Designing a nanobody against ribosomal protein bS16

How does a protein take hold of a surface crowded with positive charge? That was the problem posed by bS16, a protein of the bacterial small ribosomal subunit. At this site, arginines and lysines lay among small nonpolar patches, and any polar group buried there needed a partner to replace the water it lost. All the structures and binding effects described here came from computation, and none from experiment.

The target: MVRIRLRRVGKKGQPTYRIVVVDSRNPRDGAYLDTVGFYNPRTDPPFIQVDGEKAKAWLQRGAQPSPAVAHILRKLGIGETGNRHEGPH

The starting nanobody: QVQLQESGGGLVQPGGSLRLSCAASGRTFSKYAMGWFRQAPGKGREFVASIDWSGDLTDYTDSVKGRFTISRDNAKNTMYLQMNNLKPEDTATYYCARARYGDLTTWEDEFAHWGQGTQVTVSS

A model of the two together, with the target as the first chain:
């Protein structure tokens, strides 16, 4: 299964993250299939950079975002299509 | 507010086994990564093992690889640490911790909630 997750890249005490795509069948390596963005929660406002076309393509292929990534994508309006949910965000 | 409670510690002979449990309160256990840390007297707290929100991804400090297994049961809001082939250097207070996010991490500064600790003593 293909997953989209946060990968820590910041220094001790300064967490920042790449948003990466990984194959869950190979959980032990640091290798990833792709990068789709960057997240720095420590700036005001928080810095979020996502390649929207790349993220959408991986989601359409069935990649499963972690809860944190799902939240980020929802804030940017990048997500699943076609499901009935309560009105606009 | 989440509360974490460790159990399963005790005194064991070298080569023995123990299974630690960490019960979490709250409704969102399955959204977060979890970890085990340990602290021996006179030493800093060190990373032992972690597991991501789904249970699919794990990591271990080198000294416990092959001997310790972290797992979780999201239906029971519980994380476990199976400790086999215990050695005197494994003697410590073991803490369970919940990370700020669901993604796998070994960084202590990403763990926001901590249990009270359970003592593991390995002695002949």
């Amino acid at each position: 299964m293909v997953r989209i997750r946060l990968r820590r890249v910041g220094k001790k005490g300064q967490p920042t993250y790449r948003i990466v795509v990984v194959d869950s069948r190979n959980p032990r390596d640091g290798a990833y299939l792709d990068t789709v963005g960057f997240y720095n929660p420590r700036t005001d406002p928080p810095f979020i950079q996502v390649d929207g076309e790349k993220a959408k393509a991986w989601l359409q292929r069935g990649a499963q975002p972690s809860p944190a990534v799902a939240h980020i994508l929802r804030k940017l309006g990048i997500g699943e299509t076609g499901n009935r949910h309560e009105g606009p965000h | 507010q989440v509360q974490l409670q460790e159990s399963g510690g005790g005194l064991v002979q070298p080569g023995g086994s123990l299974r630690l449990s960490c019960a979490a309160s709250g409704r969102t256990f399955s959204k977060y990564a979890m970890g085990w840390f340990r602290q021996a007297p006179g030493k800093g707290r060190e990373f032992v093992a972690s597991i991501d929100w789904s249970g699919d991804l794990t990591d271990y400090t080198d000294s416990v690889k092959g001997r310790f297994t972290i797992s979780r049961d999201n239906a029971k809001n519980t994380m476990y640490l199976q400790m086999n082939n215990l050695k005197p250097e494994d003697t410590a207070t073991y803490y369970c911790a919940r990370a700020r996010y669901g993604d796998l991490t070994t960084w202590e500064d990403e763990f926001a909630h901590w249990g009270q600790g359970t003592q593991v003593t390995v002695s002949s």

Residues were numbered sequentially along each chain, not by an antibody scheme. Every change was in the binder, and each mutant was compared with its parent, the best design up to that point.

Mutant 1 combined L57->P, D103->Q and E110->N. L57 had grazed target R5 and S24, D103 had hydrogen-bonded to target S66 and the L6 backbone, and E110 had salt-bridged target R8. With these changes, the binder was predicted to fall far short of the parent. No reliable pose emerged, perhaps because two acids facing a basic surface had been neutralized.

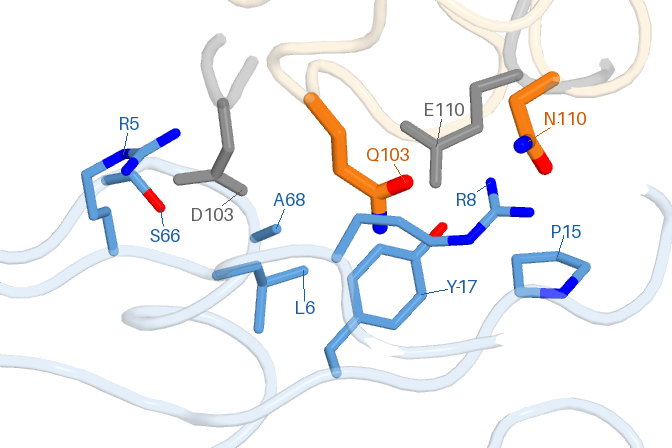
D103->Q and E110->N on the parent's pose near target L6, R8 and S66, with old side chains gray, new ones orange and target residues blue. Only one of the repeated predictions is pictured each time, with dashes for its possible hydrogen bonds; only those that persist from model to model count as bonds in the text.

Mutant 2 carried D56->E and D109->G. D56 had salt-bridged target R3, while D109 had engaged target R8 and the G13 backbone. According to the structural model, the pair sharply decreased binding, and the complex was uncertain. Glutamate kept its charge, but glycine had no side chain to offer R8.

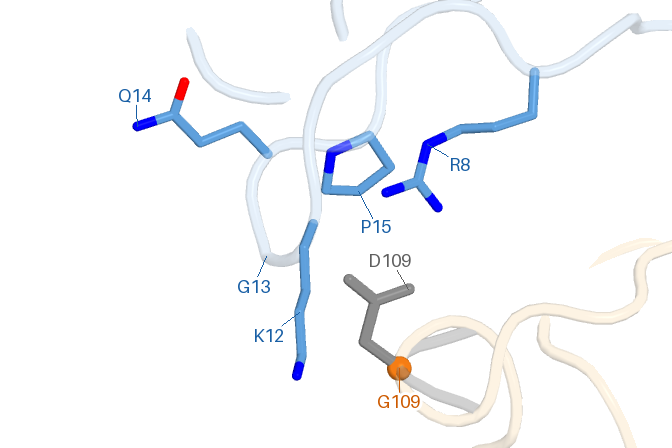
D109->G on the parent's pose, near target R8 and G13.

Mutant 3 brought together W53->Y, D103->G and E110->D. W53 had rested against target S66 and P67, D103 against target R5 and L6, and E110 against target R8 and Y17. The predicted grip loosened greatly, with no dependable pose. Losing D103's hydrogen bonds was one plausible cause.

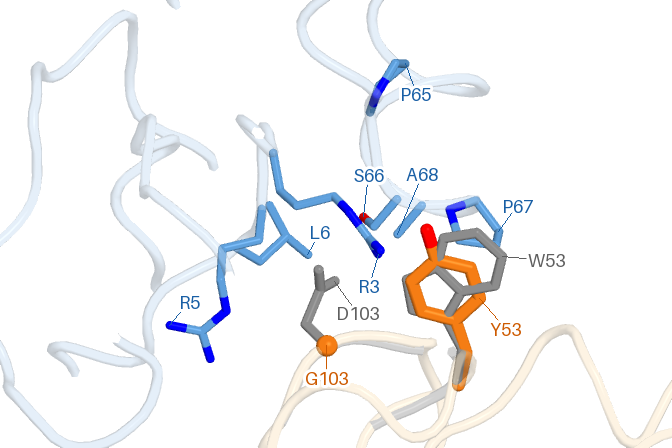
D103->G and W53->Y on the parent's pose, near target L6, S66 and P67.

Mutant 4 repeated W53->Y and D103->G, adding D109->E at the acid that met target R8 and G13. The binder was again expected to badly underperform the parent, and could not be placed reliably. That cast suspicion on the two shared changes without separating them.

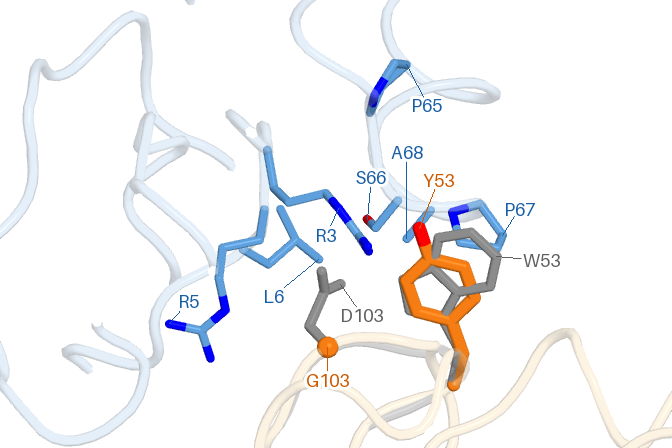
D103->G and W53->Y on the parent's pose, near target R5, L6 and P67.

Mutant 5 introduced K31->R and Y101->R. K31 had brushed target P67, and Y101 had lain against target L6, Y17 and A68, hydrogen-bonding to Y39. In the model, binding decreased steeply and the pose was unresolved. An added positive charge probably sat poorly beside a nonpolar patch on a basic protein.

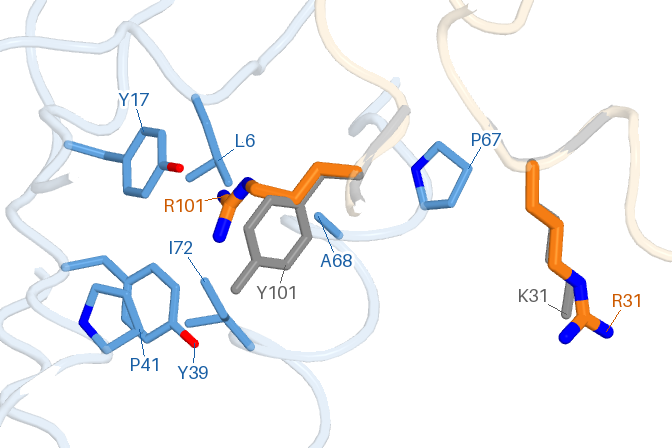
Y101->R and K31->R on the parent's pose, near target Y17, Y39 and P67.

Mutant 6 paired Y101->Q, at that same patch, with G102->S, where glycine had made no steady contact. The predicted grip tightened, and this mutant became the parent. Q101 kept only the contact with target L6, but S102 touched target P67 and hydrogen-bonded to S66 and the A68 backbone. The small hydroxyl may have more than repaid the lost ring, though neither change was tested alone.

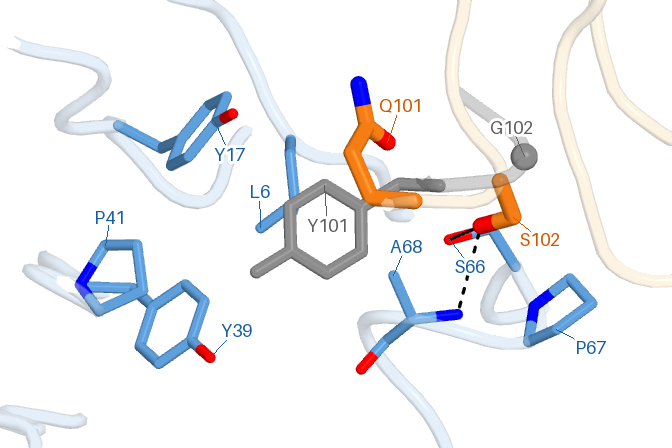
Y101->Q and G102->S among target L6, S66, P67 and A68.

Mutant 7 contained S54->Y and D109->S. S54 had hydrogen-bonded to target R3, and D109 had salt-bridged target R8. With both in place, the binder was predicted to trail the parent by a wide margin. No trustworthy pose was found. Serine could not replace the charge, and tyrosine may have crowded R3.

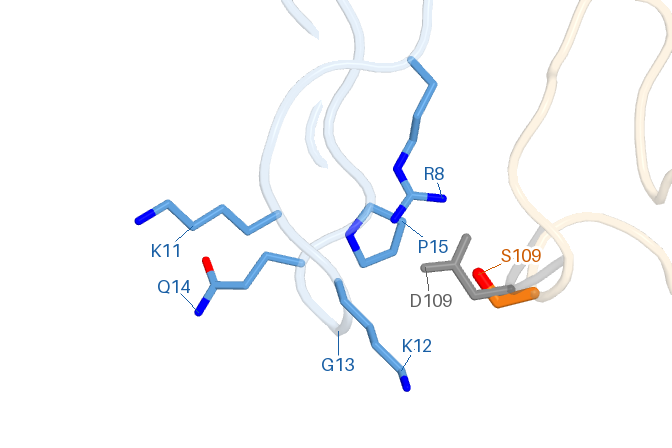
D109->S near target R8, K12 and G13.

Mutant 8 combined K31->M, D59->Y and D103->I. K31 and D59 had only skimmed target P67 and R28, respectively, whereas D103 had hydrogen-bonded to target L6 and S66. Modelled binding dropped markedly, leaving the arrangement unclear. Isoleucine's side chain could make neither hydrogen bond, a likely contributor.

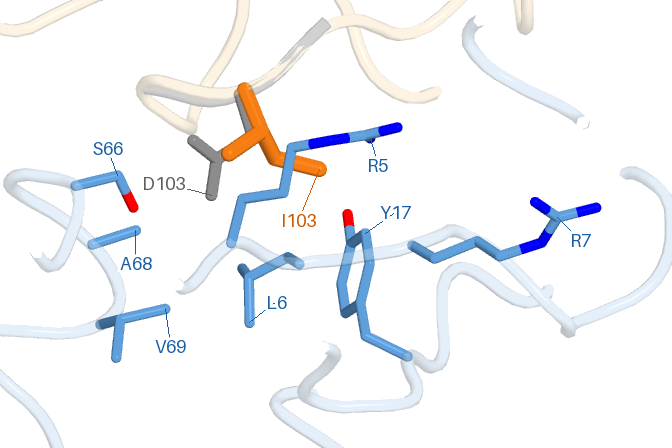
D103->I on the parent's pose, near target R5, L6 and S66.

Mutant 9 carried T106->E and W107->D. T106 had no lasting contact, while W107 had leaned on target R8, K11 and K12. The computed grip loosened considerably. E106 found no steady partner, and D107 salt-bridged R8 but lost both lysines. Added negative charge apparently could not replace a broad ring lying along those long side chains.

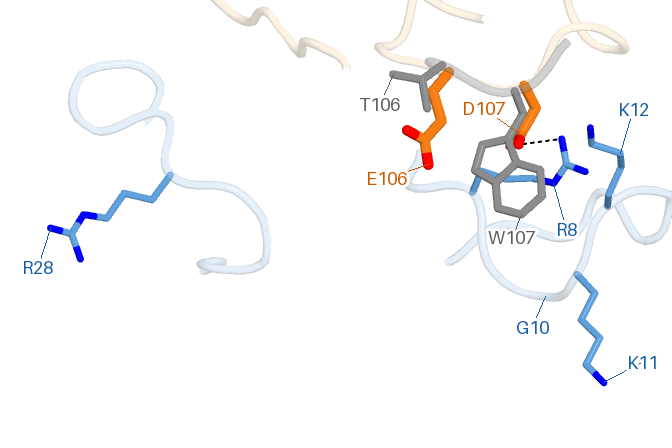
W107->D and T106->E near target R8, K11 and K12.

Mutant 10 joined D52->E, at a residue just reaching target R3, with D109->I, at the acid holding target R8 and G13. This binder was predicted to perform far below the parent and had no convincing pose. Isoleucine presumably left D109's polar partners unsatisfied.

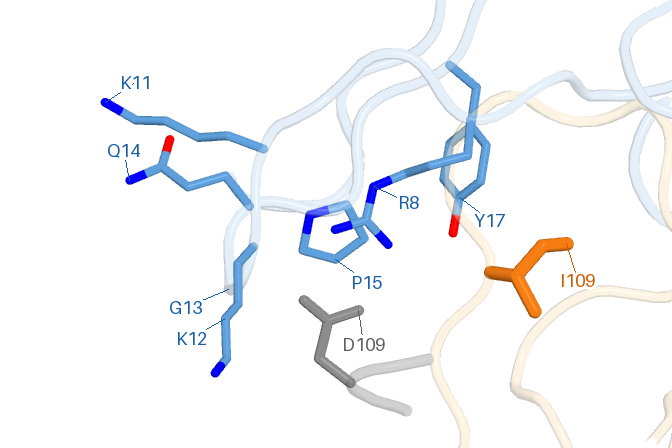
D109->I on the parent's pose, near target R8 and G13.

Mutant 11 restored the starting residues with Q101->Y and S102->G, and added T106->V. Q101 had touched target L6, S102 had engaged target S66, P67 and A68, and T106 had no steady partner. According to the model, binding decreased greatly. The binder took a different pose, with Y101 against target R5, V106 against target P67 and G102 disengaged. Serine's hydrogen bonds may have helped fix the orientation, although valine could also have driven the shift.

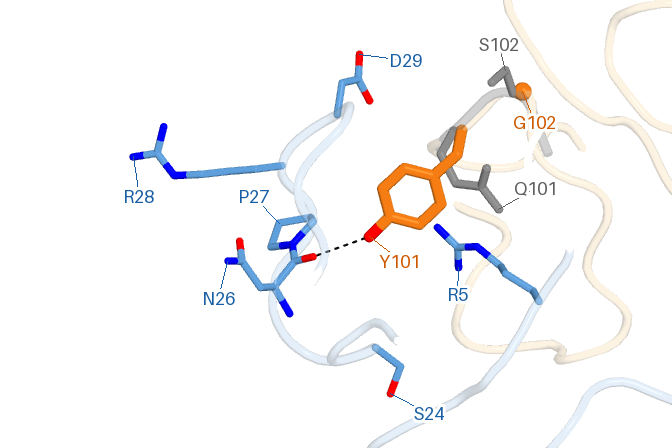
Q101->Y and S102->G, with the parent laid onto the new pose, near target R5, S24 and R28.

Mutant 12 tried D52->E again, at the edge of target R3, now with D109->Y in place of the salt bridge to target R8. The predicted grip was much looser and the pose doubtful. An aromatic ring seemed no substitute for the acid, though D52->E remained a possible culprit.

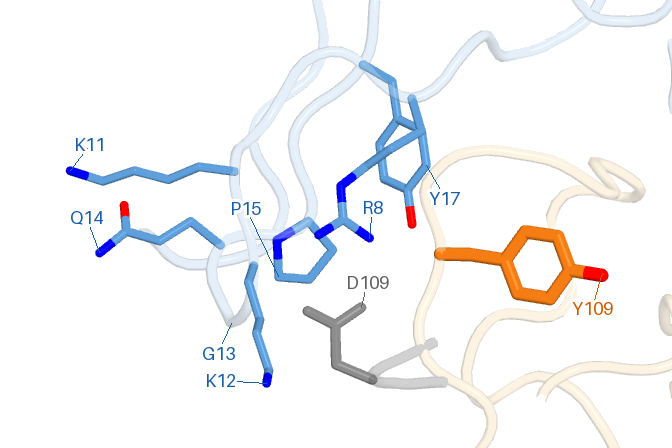
D109->Y on the parent's pose, near target R8, G13 and P15.

Mutant 13 combined S54->F, S102->A and E110->L. The old side chains had hydrogen-bonded to the target: S54 to R3, S102 to S66 and A68, and E110 to Y17, alongside its R8 salt bridge. The binder was expected to lag far behind the parent, and no clear pose emerged. All three replacements were nonpolar, which probably stranded those partners.

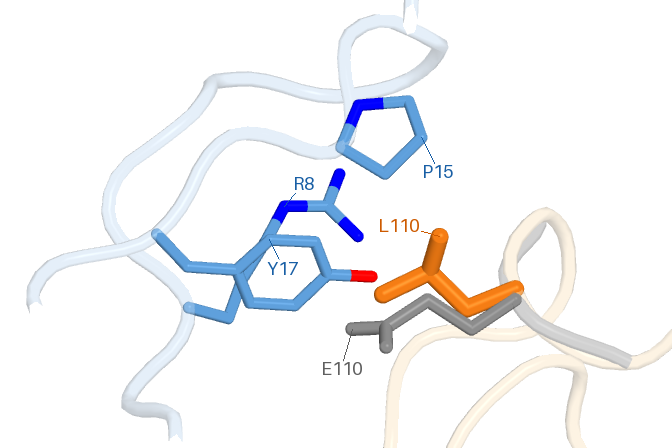
E110->L on the parent's pose, near target R8, P15 and Y17.

Mutant 14 carried T106->V, W107->F and D109->E. T106 had no stable contact, W107 had covered target R8, K11 and K12, and D109 had held target R8 and G13. Modelled binding fell heavily. V106 stayed disengaged, F107 retained only R8, and E109 merely brushed its neighbours, losing the salt bridge and backbone hydrogen bond. Even conservative changes seemed to spoil the fit here.

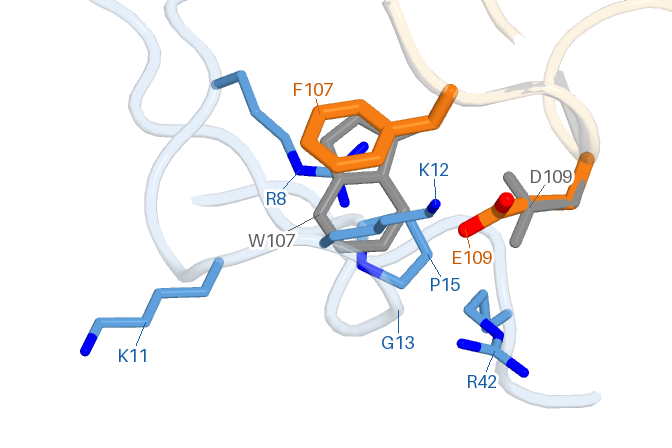
D109->E and W107->F, with the parent laid onto the new pose, near target R8, K11 and G13.

Mutant 15 introduced S54->D, L57->A and E110->D. S54 had hydrogen-bonded to target R3, L57 had rested on target R5, and E110 had engaged target R8 and Y17. The predicted grip tightened, making this the new parent. D54 now salt-bridged R3, A57 scarcely reached R5, and D110 kept both partners. The new charge pair was a likely source of the gain, though it was not isolated. E110->D had also appeared in mutant 3, which suggested that the trouble there lay in the other changes.

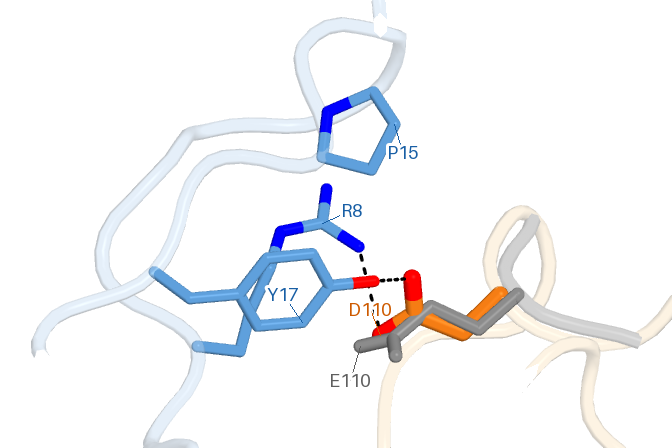
E110->D beside target R8, P15 and Y17.

Mutant 16 paired D56->Y with S102->Y. D56 had salt-bridged target R3, and S102 had hydrogen-bonded to target S66 and A68. With two tyrosines in place, the binder was predicted to underperform the parent severely. Y56 touched target R3 and hydrogen-bonded to S24 and the M1 backbone, while Y102 kept only target P67. Binder Q101 traded target L6 for Y17, and binder L104 met target R5. These new contacts apparently did not repay the lost salt bridge and serine hydrogen bonds.

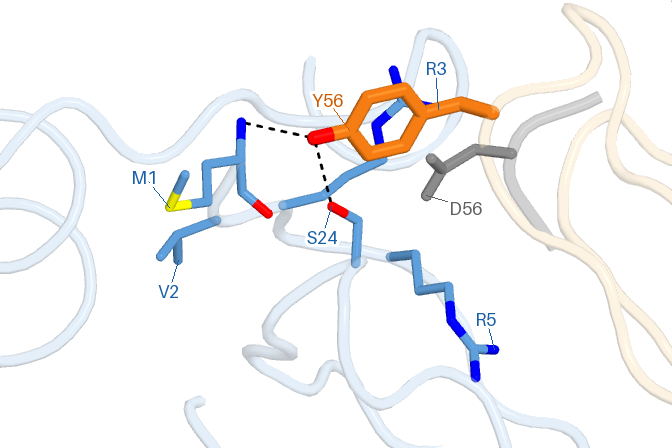
D56->Y near target M1, R3 and S24.

The best design was therefore mutant 15, carrying S54->D, L57->A, Y101->Q, G102->S and E110->D. It was predicted to bind far better than the starting nanobody, with a confidently modelled interface.

Its sequence: QVQLQESGGGLVQPGGSLRLSCAASGRTFSKYAMGWFRQAPGKGREFVASIDWDGDATDYTDSVKGRFTISRDNAKNTMYLQMNNLKPEDTATYYCARARQSDLTTWEDDFAHWGQGTQVTVSS

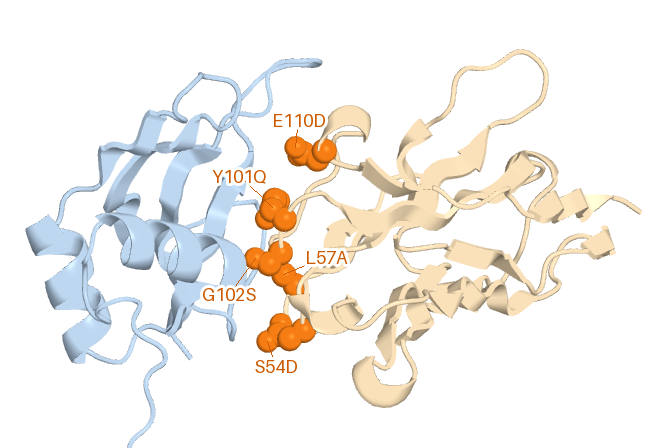
The final complex, with the target pale blue, the binder pale orange and side chains that differ from the start as orange spheres.

What, then, did this target want? Since changes always came in groups, the lessons for single positions were inferences. The predictions favored short acids facing the target's arginines: binder D54 and D56 at R3, and binder D109 and D110 at R8. Position 110 accepted either acid, whereas every mutant that replaced D109 fared much worse, even with glutamate. They also favored small hydrogen-bonding side chains near target S66, with binder S102 reaching the A68 backbone and D103 the L6 backbone. Around this polar core, binder W107 covered target R8, K11 and K12, W53 rested on target P67, and neutral Q101 sufficed at target L6.

The predictions argued against stripping those acids, putting aromatic rings at binder positions 54, 56 or 102, adding a positive charge at 101, or shrinking W107. Negative charge seemed to help where it met an arginine without sacrificing a broad nonpolar contact.